# Shaping a minibinder against an Agaricales dehydrogenase domain

## The starting design and how it sits

The target is a 3-beta hydroxysteroid dehydrogenase/isomerase domain-containing protein from Agaricales, and the binder is a 64-residue miniprotein. All structures and binding outcomes here are computed predictions, not measurements.

Target sequence: MPSTKDIYLVIGGSGFVGRHIVQQLLDRGDTVSVLDIVQRYHDVPFYSADISDQEQVASALRRSGATCIIHTASPPAGLSDPALYWKVNVDGTKAVIAAAVECAVKKLVFTSSAGVVFAGSDLIDVDERLPPPERPMDAYNESKAKAEEAVIAANGKNGLLTVALRPAGIFGHVAFIHEDSSLH

Starting design: MKNKYPYINFSLTPKIVDGKPRTEVTIRTDKGEVLKIATKPNDIKGFLKVIEYVLDNIVFEPVN

The two are predicted to dock like this:
């Protein structure tokens, strides 16, 4: 086993998914801090930042000493604001990658679409008989797909190793849309 | 050096294992590897198993 442990920065760590990840890391005895626009928990170091601003992200990375980023930040699905999705998901993820490279971060874990499934329990409980995609979901999905593309393209470059986590496995809908599977 | 599995697909499936409700966490890589882990019936706890697996086993192996 490696003798050197990672130091984690959870981007979006004030959100539902992000907080659960922070707690899991704390329960393991890991060193973890949070980057978010708002602080909701006070048991770990917190850095307020707009992730689309590379310098703000880089400042948090230097101050935390993070070696591994877990990127969970995303606007909630279902908003009627495509520009916001693009700014936060696409521009924000590119800025996170650029800051990670600038700060010689070793690892980036990206939660592609997972925030929708878990942070959107209302989406899990939505009437499964009404499945049609809406324009806000299309903009959300497009922005997450574009962000994922940037994450994968960065893998193995400039000393940064990346991975994208994709919910919904075999069926694509089971874990995060819950149209019919939420009745199980 | 690259991580071995840059894409991790996962699903969370309710199952009965040894007479008890469980969430089966299925982890699938773009190399076709399948790993199944049973956990308590809770979707977020299942996802946290995916995170734990990635941090410990898959993200950080070089690709040959």
């Amino acid at each position: 086993m490696p003798s050197t442990k990672d130091i984690y920065l959870v981007i979006g760590g004030s959100g539902f998914v992000g907080r659960h990840i922070v707690q899991q890391l704390l329960d393991r005895g890991d060193t973890v801090s949070v980057l978010d626009i708002v602080q909701r928990y006070h048991d770990v170091p917190f850095y307020s930042a707009d992730i689309s601003d590379q310098e703000q992200v880089a400042s948090a990375l230097r101050r935390s000493g993070a070696t591994c980023i877990i990127h969970t930040a995303s606007p909630p699905a279902g908003l009627s604001d495509p520009a916001l999705y693009w700014k936060v998901n696409v521009d924000g993820t590119k800025a996170v990658i650029a800051a990670a490279v600038e700060c010689a971060v070793k690892k980036l874990v990206f939660t592609s679409s997972a925030g929708v499934v878990f942070a959107g329990s209302d989406l899990i409980d939505v009437d499964e008989r009404l499945p049609p995609p809406e324009r806000p979901m299309d903009a959300y999905n497009e922005s997450k797909a574009k962000a994922e593309e940037a994450v994968i393209a960065a893998n193995g470059k400039n000393g940064l190793l990346t991975v994208a986590l994709r919910p919904a496995g075999i069926f694509g809908h089971v874990a995060f849309i819950h149209e019919d599977s939420s009745l199980h | 050096m690259k991580n071995k599995y840059p894409y991790i697909n996962f699903s969370l499936t309710p199952k009965i294992v040894d007479g008890k409700p469980r969430t089966e966490v299925t982890i699938r890589t773009d190399k076709g590897e399948v790993l199944k882990i049973a956990t308590k019936p809770n979707d977020i706890k299942g996802f946290l198993k995916v995170i734990e697996y990635v941090l410990d086993n898959i993200v950080f192996e070089p690709v040959n």

The binder's first strand pairs with a target strand, with P6, I8 and F10 making backbone hydrogen bonds to target A164, R166 and A168. Its helix lays I44, F47, L48 and I51 against a largely hydrophobic surface that includes target V17, H20, I21 and L165, while D56 forms a salt bridge with target R28. Loops near both ends of the binder reach target L161.

Each round builds on the best design so far, called the working design, and is compared with it.

## The helix and the N-terminal loop

Round 1 combines N3D, P14Y and L48V, and the modelled interaction gets weaker. In the starting design, loop residue N3 hydrogen bonds to the backbone of target T162, strand residue P14 has no consistent partner, and helix residue L48 rests on target H20, I21 and Q24. A shorter valine might fill that space poorly, but the variant cannot be placed reliably on the target, so the cause stays open. The starting design is retained.

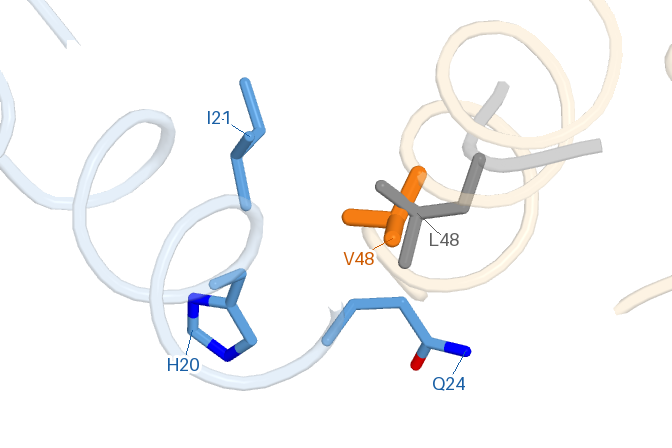
L48V beside target H20, I21 and Q24, with the old side chain in gray, the new one in orange and target residues in blue. Only one of the repeated predictions is pictured each time, with dashes for its possible hydrogen bonds; the text goes by what most predictions agree on, which may be fewer bonds.

Round 2 makes D43L, and predicted affinity rises. Both side chains at this helix position touch target F118, and leucine plausibly suits an aromatic neighbor better than a carboxylate that prefers water. Binder V54 also gains contact with target L165. The change is carried forward.

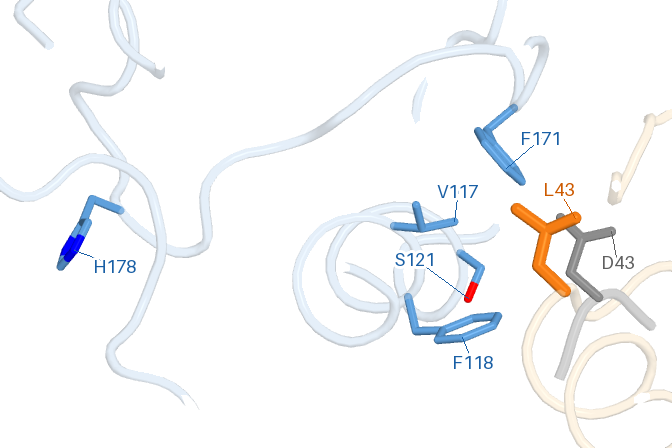
D43L with target V117, F118, S121, F171 and H178.

Round 3 pairs N3A with L43P and is expected to enhance affinity. N3 by now only grazes target N155 and L161, whereas A3 makes a backbone hydrogen bond to N155. P43 gives up the contact with target F118, while binder I58 and V63 reach target V163 and G156. Better seating of the loops may contribute, though neither change is tested alone. Both enter the working design.

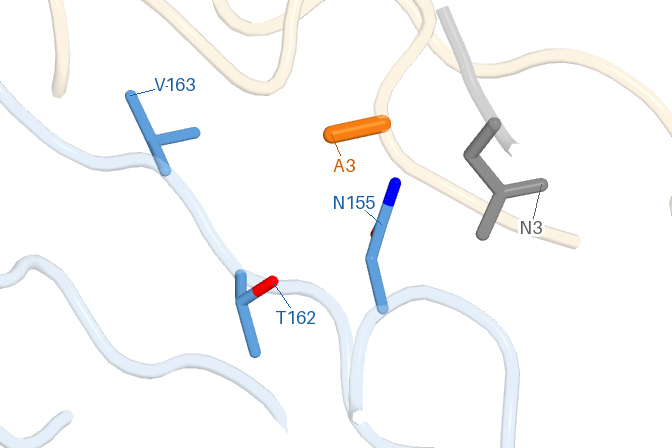
N3A near target N155, T162 and V163, with the old binder laid onto the new pose.

## The paired strand and the start of the helix

Round 4 introduces N9D, which is predicted to be tolerated, with no clear gain or loss. Aspartate touches target A168 just as the similarly sized asparagine does. Further along the strand, binder S11 and L12 lose their contacts with target G169, apparently at little cost. The working design keeps N9.

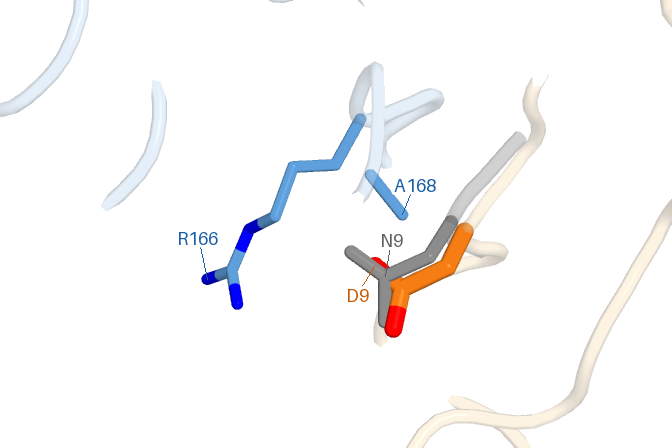
N9D beside target R166 and A168.

With P43E in round 5, predicted affinity falls sharply. Glutamate touches target F118, where proline has no regular contact, and binder S11 and L12 pull away from target G169 and I170. Taken with round 2, this suggests that an acidic side chain is poorly suited to the spot beside F118. Proline stays.

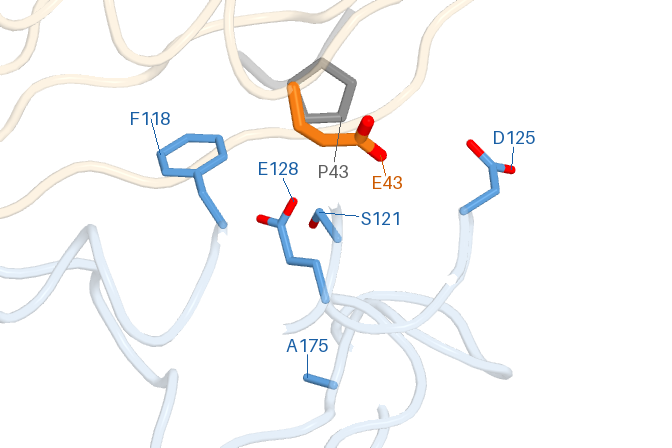
P43E with target F118, S121, D125, E128 and A175.

Round 6 brings K2S and I44S, and the modelled interaction gets much weaker. Loop residue K2 lies against target N155, which serine only brushes. On the helix, I44 sits on target H20, while S44 meets target F118 instead. Binder L12 also loses backbone hydrogen bonds to target G169 and F171. Either short, polar replacement could remove useful packing, and neither is kept.

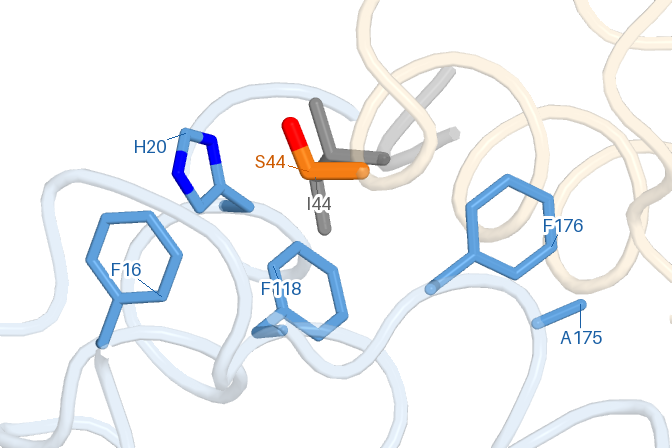
I44S with target F16, H20, F118, A175 and F176.

## Side chains facing the target's sheet

Round 7, P14R with V54M, is expected to reduce affinity. P14 in the working design touches target F171 and G172, but arginine finds no lasting partner. Helix residue V54 contacts target V109, V163 and L165, and methionine keeps only the latter two. Either loss could matter, and the pair is dropped.

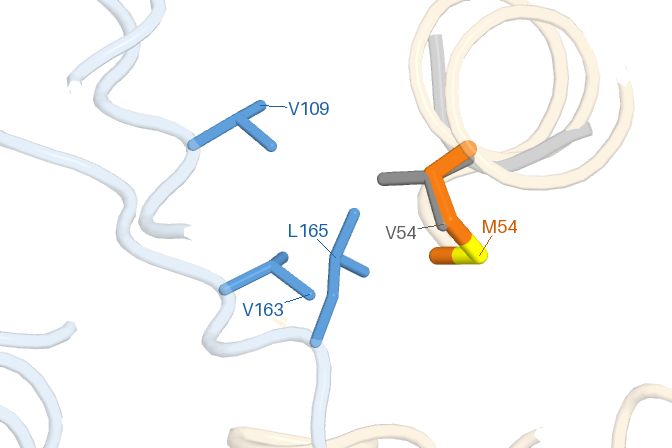
V54M against target V109, V163 and L165.

In round 8, Y5F, Y7R and F10V together are predicted to be damaging. Loop position 5 scarcely reaches target V163 with either ring. R7 turns tyrosine's packing on target E148 into a salt bridge and still touches target I152, but puts a positive charge near target R166. V10 keeps the backbone hydrogen bonds while losing phenylalanine's packing on target L165, R166, P167 and I170. That lost surface is a plausible cause, although the three changes cannot be separated. None is retained.

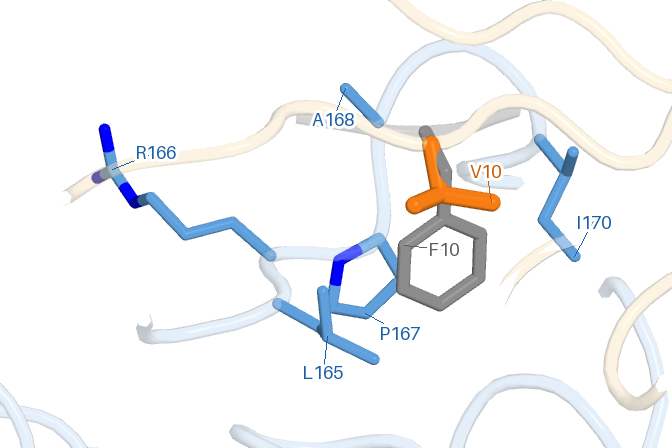
F10V with target L165, R166, P167, A168 and I170.

Round 9 makes V54L alone, and predicted affinity falls. Like methionine, leucine keeps target V163 and L165 but misses V109, and binder I8 again loses target V163. Since the replacement is also hydrophobic, the likely issue is shape, with compact valine fitting between helix and sheet better than a longer side chain. V54 remains.

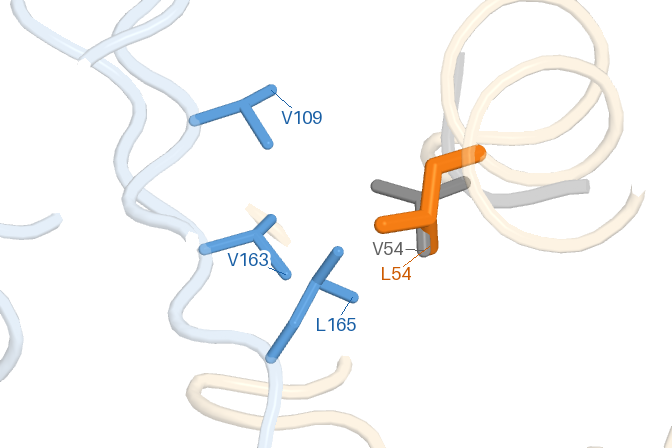
V54L against target V109, V163 and L165.

Round 10 combines K2Y, N9H and I51R and is expected to reduce affinity greatly. Y2 loses lysine's contact with target N155, and H9 touches target R166 instead of A168. Helix residue I51 lies on target I21 and L165, whereas arginine lies on I21 and I70. Burying a charge among these hydrophobic residues is probably costly, though the other changes may share the blame. The working design stands.

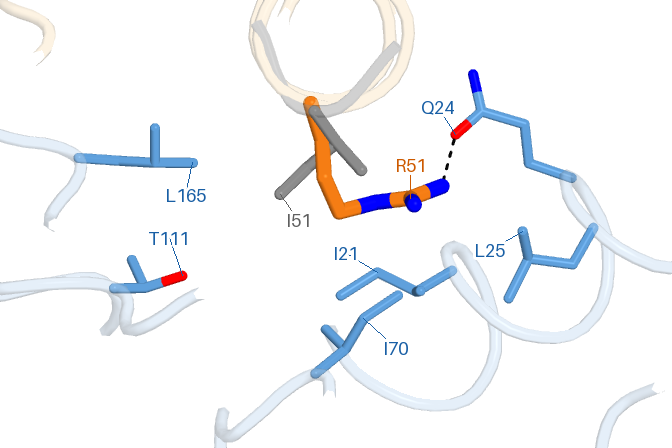
I51R among target I21, Q24, L25, I70, T111 and L165.

## The end of the helix and the following loop

Round 11 makes I58G, and predicted affinity holds about level. Glycine loses isoleucine's contact with target V163, but binder V59 takes it up, and F60 reaches target K107 and L108. The loop seems able to rearrange and compensate. With no clear gain, I58 is kept.

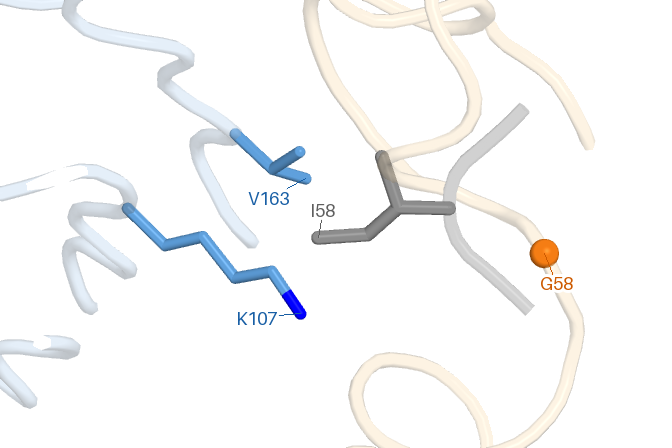
I58G near target K107 and V163.

With K2Y and L55Y in round 12, the modelled interaction gets far weaker. This time Y2 preserves the contact with target N155. Helix residue L55 touches target Y8 and I70, and tyrosine adds L25, R28 and a hydrogen bond to Q24. Meanwhile binder V54 and I58 lose target V163, and V63 loses target G156. The larger ring may displace its neighbors, but its effect is not separated from that of Y2. Both changes are discarded.

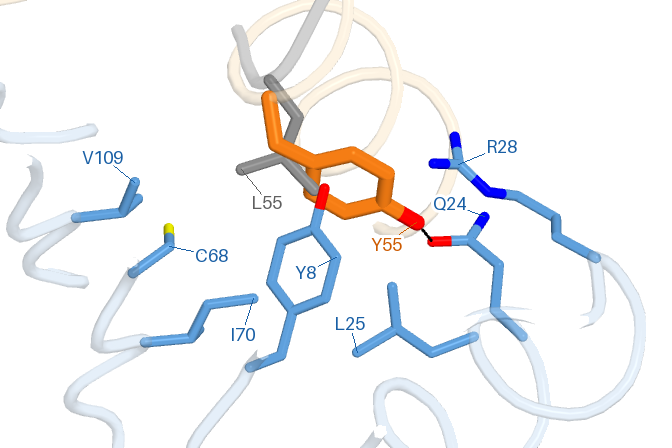
L55Y with target Y8, Q24, L25, R28, C68, I70 and V109.

## The strand and the middle of the helix

Round 13 combines Y7L, N9K and I51L and is predicted to be advantageous. L7 keeps target I152 and R166 and exchanges E148 for A164, a more hydrophobic setting. L51 keeps target I21 and trades L165 for I70. These are the same partners R51 has in round 10, now met by an uncharged side chain. K9 leaves target A168 and sits near the like charge of target R166, while binder S11 and L12 lose target G169 and I170, neither of which explains a gain. The leucines may outweigh these costs, but no change is isolated. All three are carried forward.

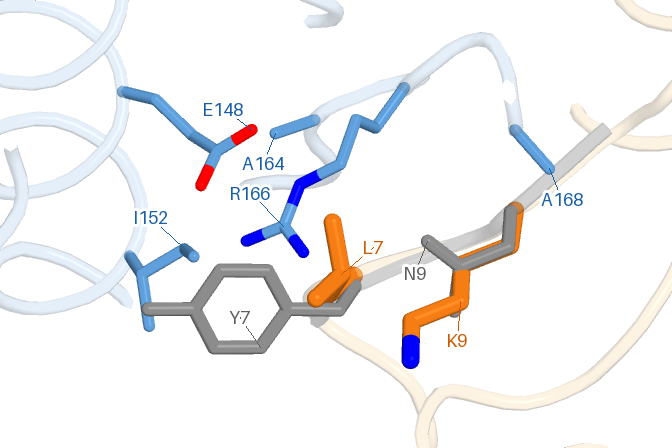
Y7L and N9K with target E148, I152, A164, R166 and A168.

## The rim near target K107

Round 14 introduces F60W, which is predicted to be tolerated without clear benefit. Tryptophan keeps phenylalanine's contact with target L161 and adds K107, so this loop position appears to have room for either ring. The working design keeps F60.

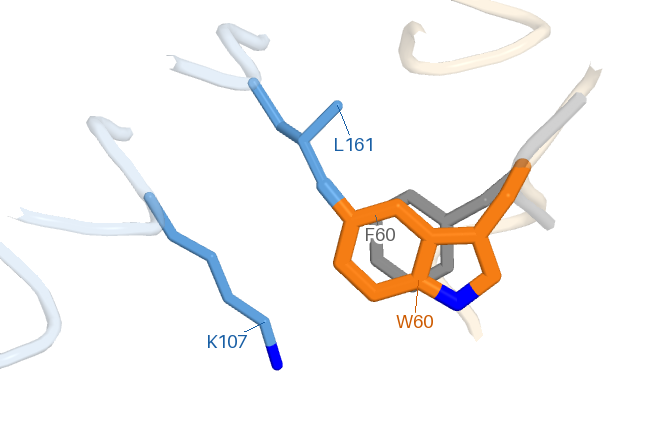
F60W beside target K107 and L161.

Round 15 brings M1L, E52F and L55Y, and predicted affinity falls. Position 1 only skims target G156 and L161 either way. On the helix, F52 settles onto target Q24, L25 and R28, where glutamate makes little contact. Y55 extends beyond leucine's partner, target Y8, to C68, I70, K107 and V109, and hydrogen bonds to the target backbone at I69 and K107. Binder L48, however, loses its backbone hydrogen bond to target Q24. The added bulk may shift the helix, but the mostly richer contacts do not explain the result. The changes are dropped.

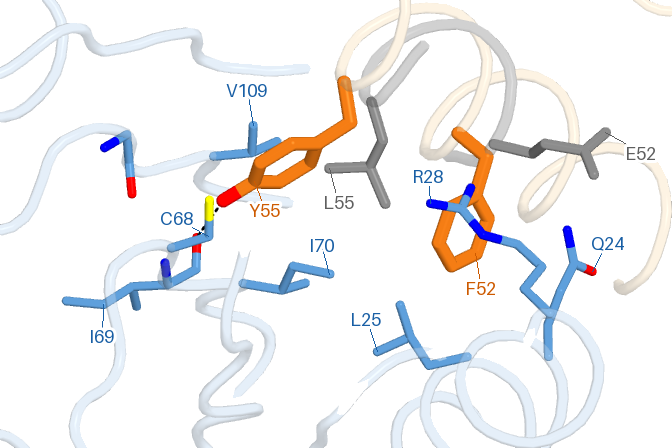
L55Y and E52F with target Q24, L25, R28, C68, I69, I70, K107 and V109.

## What this target wants from a binder

The best design comes from round 13 and carries N3A, Y7L, N9K, D43P and I51L relative to the start. Its modelled interaction is far stronger than the starting design's, and its interface is predicted with confidence.

Final design: MKAKYPLIKFSLTPKIVDGKPRTEVTIRTDKGEVLKIATKPNPIKGFLKVLEYVLDNIVFEPVN

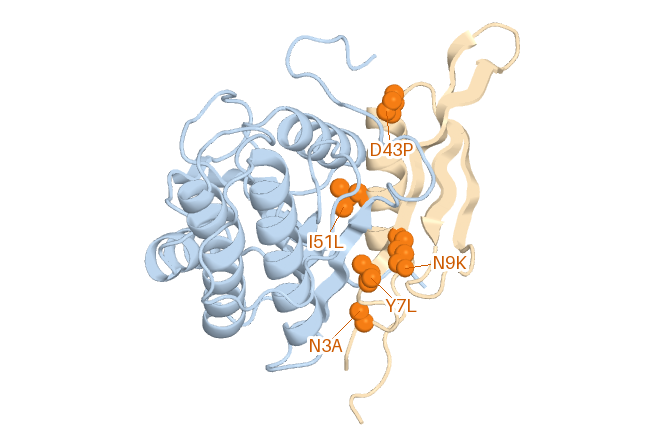
The whole final complex, with the target in pale blue, the binder in pale orange and side chains that differ from the start as orange spheres.

The predictions favor a binder strand whose backbone pairs with target A164, R166 and A168 through positions 6, 8 and 10. Hydrophobic side chains accompany that pairing: L7 on target I152, I8 on target V163 and L165, and the F10 ring on target L165 through P167. Extending the pairing to target G169 appears dispensable.

On the helix, they favor a hydrophobic face, with I44, F47, L48 and L51 covering target V17, H20, I21 and I70, compact V54 on the sheet, and L55 against target Y8. D56 supplies a salt bridge to target R28 at the edge. K2 and A3 sit by target N155, and every variant replacing K2 is predicted to bind far more weakly, though always alongside other changes. Positions 9, 58 and 60 are more forgiving.

The clearest things to avoid are an acidic residue at binder position 43 and a longer side chain at 54. Evidence from combined changes also argues against serine at 44, arginine at 51, a small residue at 10 and tyrosine at 55. Across these models, extra contacts alone do not promise higher predicted affinity.